Mutating a nanobody against a putative quinol monooxygenase

The target was a putative quinol monooxygenase from Amycolatopsis sp.: MALTIVAKIKAKPEGVDQLVTALKAVAIPSREEAGCESYQLYLNPDDPTDLVMVETWADNDAIATHNKSPHFQALVADMTPLLAGPLDIQILKPAKDA

The starting nanobody, numbered sequentially along its chain, was: QVQLVESGGGSVQAGGSLRLSCAASGSILIIQSMGWFRQAPGKEREGVAALDTSDGRTYYADSVKGRFTVSLDNAKNTVYLQMNSLKPEDTALYYCAASLYKGILDRGVKSLAYWGQGTQVTVSA

Predicted complex (target, then binder):
């Protein structure tokens, strides 16, 4: 069953450009992973410090593989000093009969 | 990378108390939940207690409700498990876990967790 991740990311004001660059960069190899169905960064036009990554993965194993990947681990290291606070990440599944 | 170091295990008589600690280090801002699991010999690892780090919401297994309390010290990035009224059936290797995702006790989320090495708790009759 496909799973959706919504990752809400709050950037420090001075780190927005660098964080957006890192998030765009991670999306390219992430989309190449066999279990990745989509991987898309969203911007908030009213607040440039609000960033959202929306991802769809084939299953939990695909997410686990992604979390262990060199590109994800590099993102975590690069983005950590640019964060204004903790991430807000949810794993979601489609609502039944929707 | 997230590293978890448990401490506080030991031996105690039934009715006694222990407090477990789990210090988190590394990329801690990515952690959305932390919790405690345990595994007795010959049994599957089971969820014991957990919290979501964003809002402090806590969760407990029915077998420990009212006896165990999970809490978080954000300043020290340390989660605690206060275990009161201990019973011999609480004897197990206790593991700390942390996850990028909320709801660490859920089956799908625990498969994505970072794990500590475990600390032994032994409760004598």
């Amino acid at each position: 069953m496909a799973l959706t991740i919504v990752a809400k990311i709050k950037a420090k004001p001075e780190g927005v450009d660098q964080l957006v660059t890192a998030l765009k960069a991670v999306a390219i190899p992430s989309r190449e992973e066999a279990g990745c169905e989509s991987y898309q960064l969203y911007l908030n036009p009213d607040d440039p410090t609000d960033l959202v990554m929306v991802e769809t993965w084939a299953d939990n194993d695909a997410i686990a593989t992604h979390n262990k990947s060199p590109h994800f681990q590099a993102l975590v290291a690069d983005m950590t000093p640019l964060l204004a606070g903790p991430l807000d990440i949810q794993i979601l599944k489609p609502a039944k009969d929707a | 990378q997230v590293q978890l170091v448990e401490s506080g295990g030991g031996s105690v008589q039934a009715g006694g108390s222990l407090r477990l600690s789990c210090a988190a280090s590394g990329s801690i801002l990515i952690i959305q939940s932390m919790g405690w699991f345990r595994q007795a010999p010959g049994k599957e690892r089971e969820g014991v207690a957990a919290l979501d780090t964003s809002d402090g919401r806590t969760y407990y297994a029915d077998s420990v409700k009212g006896r165990f309390t999970v809490s978080l010290d954000n300043a020290k990035n340390t989660v605690y498990l206060q275990m009161n009224s201990l019973k011999p059936e609480d004897t197990a290797l206790y593991y700390c876990a942390a996850s990028l995702y909320k709801g660490i006790l859920d089956r799908g989320v625990k498969s994505l967790a970072y794990w500590g090495q475990g600390t032994q708790v032994t409760v004598s009759a």

All structures and binding outcomes described here came from computation, and none was measured.

Variant 1. Mutating I to L at position 30, in the nanobody's CDR1 loop, left predicted binding about the same. Neither version could be placed reliably on the target, so there were no contacts to compare. The starting design remained the parent, the base for the next mutation.

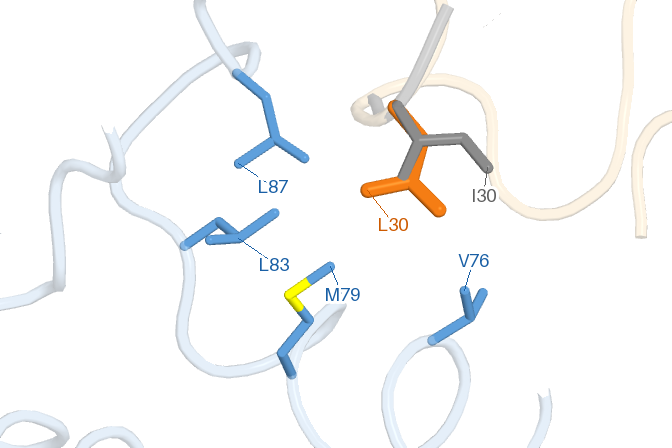
I to L at position 30, with the old side chain in gray, the new one in orange and target residues V76, M79, L83 and L87 in blue. Here and below, any dashes link polar atoms that lie close in one sampled model; only those that persist from model to model count as bonds in the text.

Variant 2. A to I at position 113, in CDR3, was predicted to improve binding. The nanobody now took up a well-defined position, with its I113 resting against target N67 and K68. Isoleucine probably reached the carbon portions of these polar residues better than alanine's methyl group could. This variant became the parent.

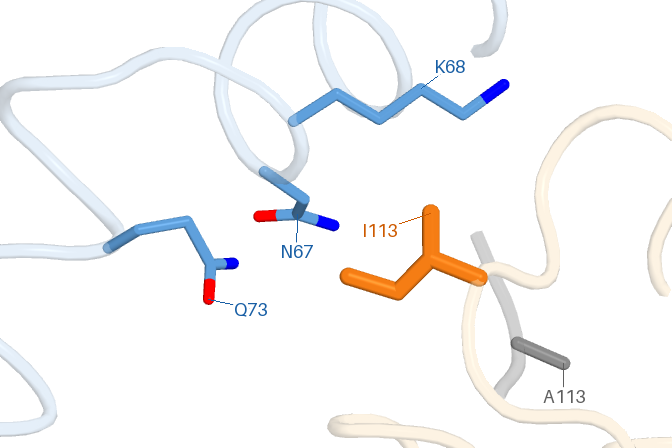
A to I at position 113, with the old binder overlaid on the new pose near target N67, K68 and Q73.

Variant 3. Y to V at position 101, in CDR3, was predicted to impair binding severely. The tyrosine had touched target I5, I89 and I91 on the strands and I63 and N67 on a helix, also hydrogen bonding to N67. Valine offered neither that reach nor a hydroxyl, which may be why no dependable binding mode remained.

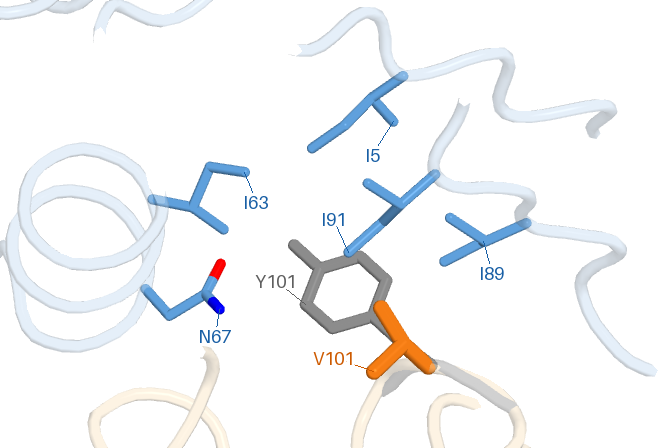
Y to V at position 101, overlaid on the parent's pose beside target I5, I63, N67, I89 and I91.

Variant 4. L to S at position 100, K to Q at position 110 and I to Y at position 113, all in CDR3, gave a much poorer predicted binder. In the parent, L100 had lain against target N67 and F72, the K110 backbone had hydrogen bonded to target K68, and I113 had touched target N67 and K68. The variant's placement was uncertain, and no single mutation could be blamed.

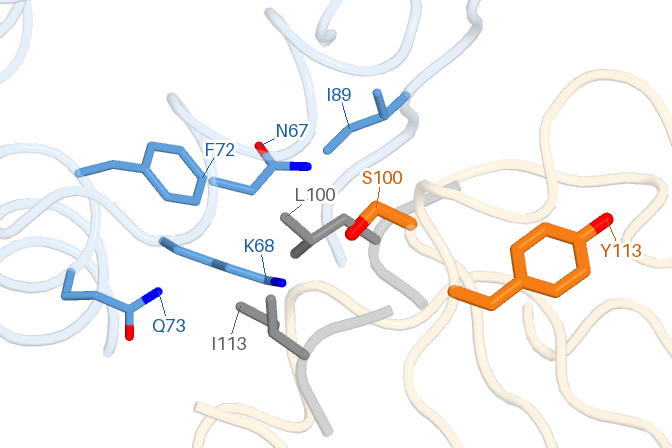
L to S at position 100 and I to Y at position 113, with target N67, K68, F72, Q73 and I89.

Variant 5. With R to H at position 107, in CDR3, predicted affinity was lower. Arginine had leaned on target I91, whereas the variant had no reliable placement. Histidine may have been too short to make the same contact.

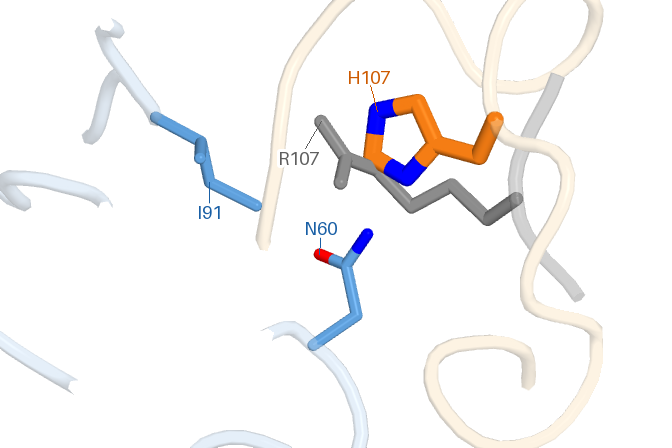
R to H at position 107, near target N60 and I91.

Variant 6. R to F at position 107 was computed to be unfavorable. Phenylalanine would ordinarily suit a nonpolar partner like target I91, yet no convincing complex formed. Arginine's length or flexibility may have mattered more than hydrophobicity.

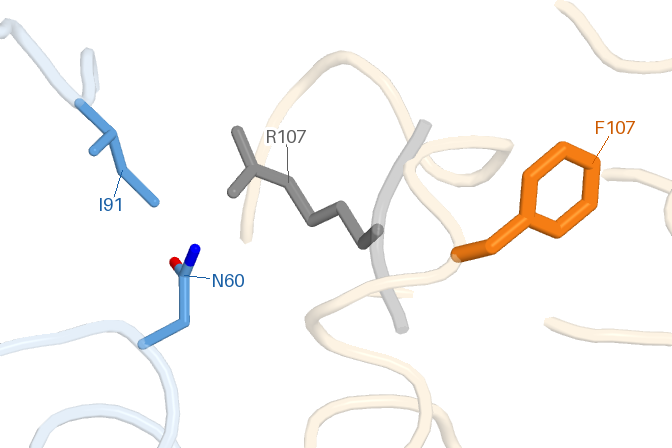
R to F at position 107, overlaid on the parent's pose near target N60 and I91.

Variant 7. L to V at position 100 was predicted to diminish binding sharply. Leucine had nestled against target N67 and F72, and with valine the binding mode became unclear. One carbon smaller, valine probably could not fill the same space.

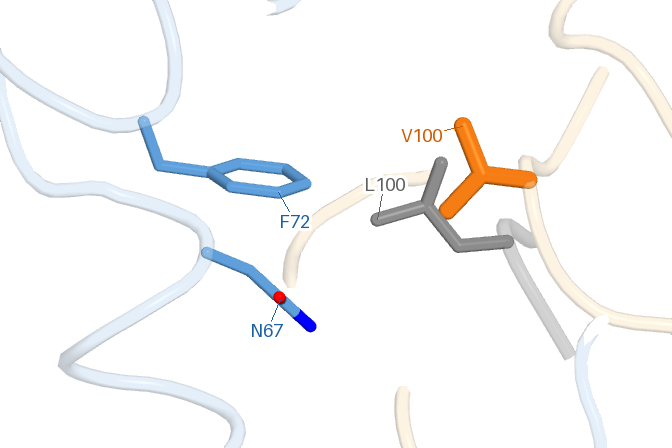
L to V at position 100, beside target N67 and F72.

Variant 8. Y to L at position 101 made a far poorer predicted binder, with no trustworthy placement. Leucine is nonpolar like the target isoleucines that had surrounded the tyrosine, but its side chain cannot hydrogen bond to target N67. Together with the valine result, this suggested a need for tyrosine's ring, its hydroxyl or both.

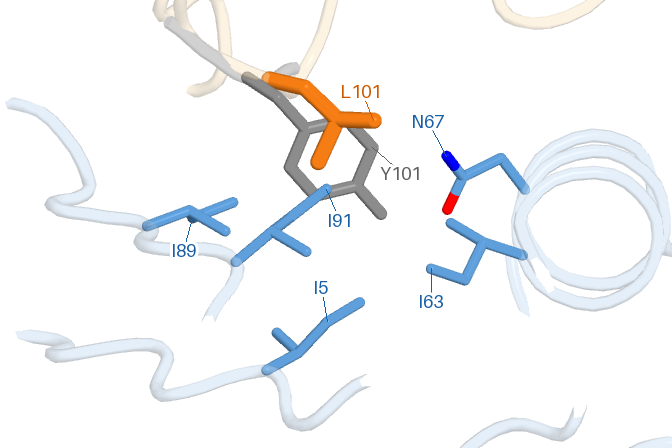
Y to L at position 101, among target I5, I63, N67, I89 and I91.

Variant 9. Q to K at position 32, in CDR1, was computed to be strongly unfavorable. Glutamine had hydrogen bonded to the backbone of target L87, while the lysine variant could not be positioned with confidence. Lysine can also donate hydrogen bonds, so that contact alone did not explain the drop.

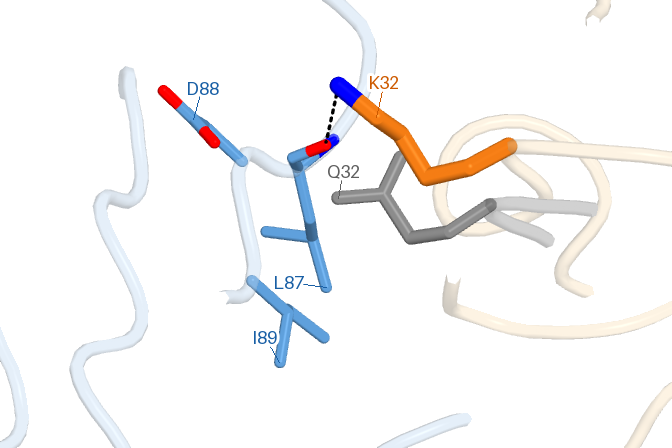
Q to K at position 32, near target L87, D88 and I89.

Variant 10. After Q to I at position 32, L to H at position 100 and I to E at position 113, predicted affinity was far lower. These removed a hydrogen bonding partner for target L87 and put polar groups where nonpolar ones had met target N67, K68 and F72. Any of them could have contributed to the loss of a defined complex. Variant 2 remained the parent.

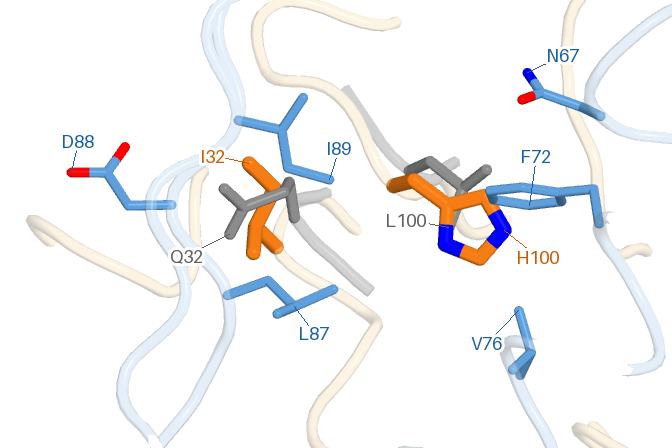
Q to I at position 32 and L to H at position 100, with target N67, F72, V76, L87, D88 and I89.

Variant 11. L to I at position 29 in CDR1, L to I at position 100 and K to W at position 110 were together predicted to boost binding. Nanobody I29 kept leucine's contacts with target L83 and G85, but lost P86 and a backbone hydrogen bond with L87. Position 100 moved from target N67 and F72 to I89. At position 110, a backbone hydrogen bond to target K68 gave way to packing against N60, I63 and I91, a partly nonpolar surface plausibly suited to tryptophan's broad ring. Nanobody Y114 also gained contact with target Q73. The credit could not be divided, and all three mutations entered the new parent.

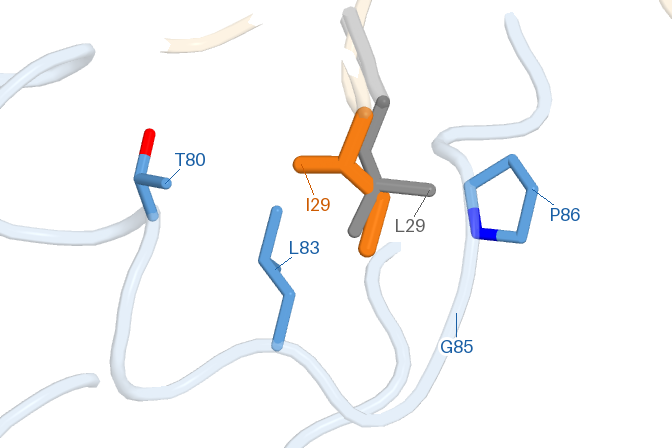
L to I at position 29, beside target T80, L83, G85 and P86.

Variant 12. S to E at position 33, in CDR1, was predicted to impair binding greatly. Neither residue consistently touched the target, but the nanobody shifted. Its Q32 and I100 gained packing against target L87 and F72, respectively, while its S27 lost a hydrogen bond to target T80 and its W110 left target N60 and I63. The larger, charged glutamate presumably acted indirectly.

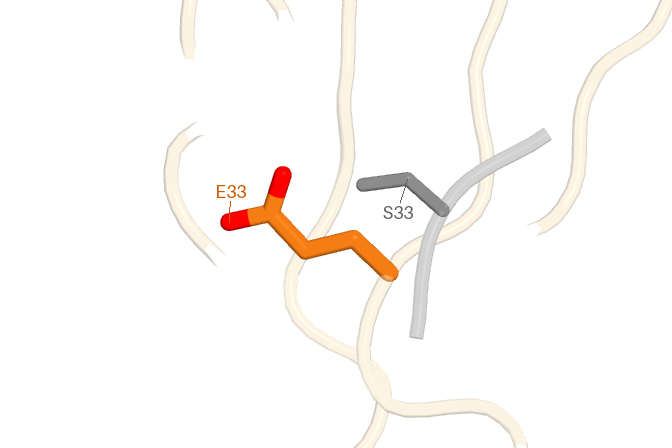
S to E at position 33, with no target residue close enough to draw.

Variant 13. R to K at position 107 yielded a much poorer predicted binder. Arginine had only grazed target I91 in this parent, too little to explain why the variant lacked a clear binding mode. Positive charge alone was apparently insufficient.

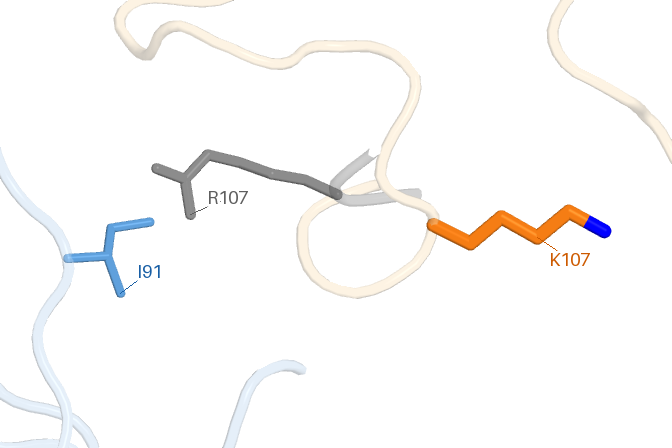
R to K at position 107, overlaid on the parent's pose near target I91.

Variant 14. Y to K at position 114, in CDR3, was computed to be highly unfavorable. Tyrosine had both rested against and hydrogen bonded to Q73 on a target helix. Flexible lysine probably could not replace that flat, hydroxyl-tipped surface, and the nanobody's placement became uncertain.

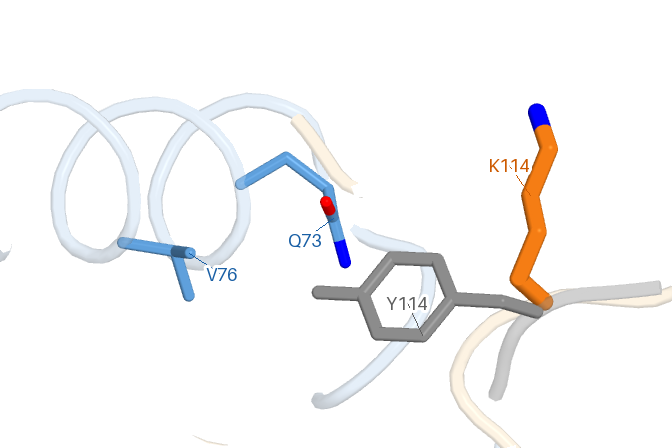
Y to K at position 114, overlaid on the parent's pose near target Q73 and V76.

Variant 15. With Q to R at position 32, predicted affinity was much higher. The hydrogen bond to the backbone of target L87 disappeared, and arginine made no lasting target contact. Elsewhere, nanobody Y101 gained packing against target N67, and nanobody R107 against target I91, which W110 no longer touched. The benefit may have been indirect, though the contacts did not reveal why arginine fared so differently from lysine, tried in an earlier parent. This variant became the parent.

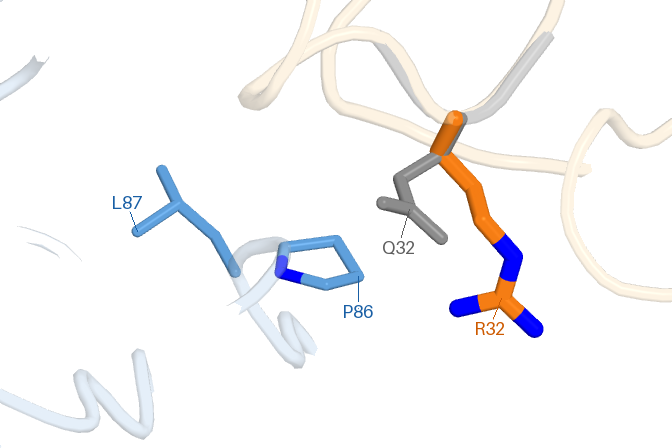
Q to R at position 32, near target P86 and L87.

Variant 16. I to W at position 29 was predicted to diminish binding steeply. Isoleucine had fitted against the target loop at L83 and G85, whereas tryptophan left no reliable complex. A site that had accommodated leucine and isoleucine may have lacked room for the double ring.

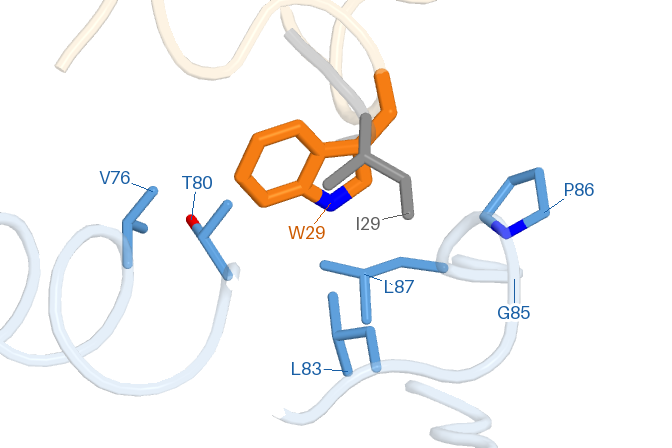
I to W at position 29, with target V76, T80, L83, G85, P86 and L87.

Variant 17. L to V at position 112, in CDR3, produced a better predicted binder. Leucine had only brushed target K68, and valine had no persistent target contact. However, nanobody I100 gained target F72 and nanobody W110 regained target I91, suggesting that the smaller residue let the loop settle more snugly. The mutation was kept.

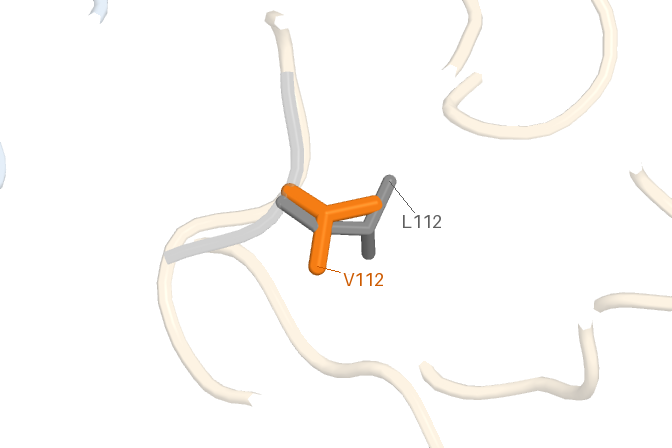
L to V at position 112, with no target residue close enough to draw.

Variant 17 was the best design overall and a far better predicted binder than the start. It carried the new residues I29, R32, I100, W110, V112 and I113, and its interface was modelled with confidence.

Its sequence was: QVQLVESGGGSVQAGGSLRLSCAASGSIIIIRSMGWFRQAPGKEREGVAALDTSDGRTYYADSVKGRFTVSLDNAKNTVYLQMNSLKPEDTALYYCAASIYKGILDRGVWSVIYWGQGTQVTVSA

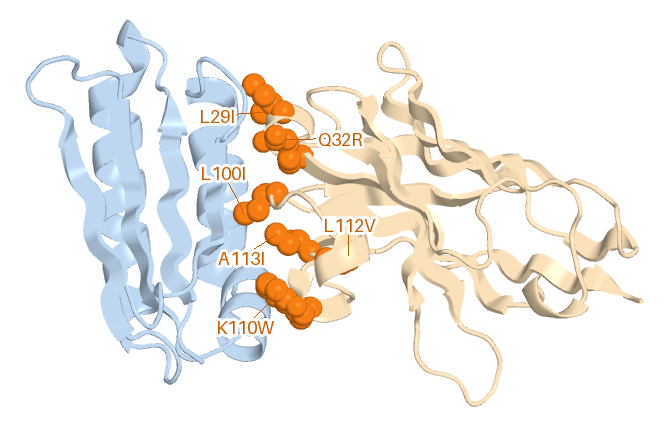
The final complex, with the target in pale blue, the nanobody in pale orange and side chains that differ from the start as orange spheres.

Against this target, the predictions favored mostly nonpolar packing supported by hydrogen bonds. In CDR3, that meant Y101 spanning target I5, I63, I89 and I91 while bonding to N67, Y114 pairing with target Q73, R107 lying against target I91, and I113 against target N67. Nanobody I100 covered target F72 and I89, and W110 covered target N60, I63 and I91, although neither mutation was tested alone. In CDR1, small polar S27 bonded to target T80, aliphatic I29 met target L83 and G85, and I30 met target V76 and L87. Arginine at nanobody position 32 and valine at 112 were favored without steady contacts of their own.

The predictions argued against aliphatic replacements for nanobody Y101, valine at 100, tryptophan at 29, glutamate at 33, lysine at 32 or 114, and histidine, phenylalanine or lysine at 107. They favored particular side chain shapes, and matching a residue's charge or hydrophobicity was often not enough.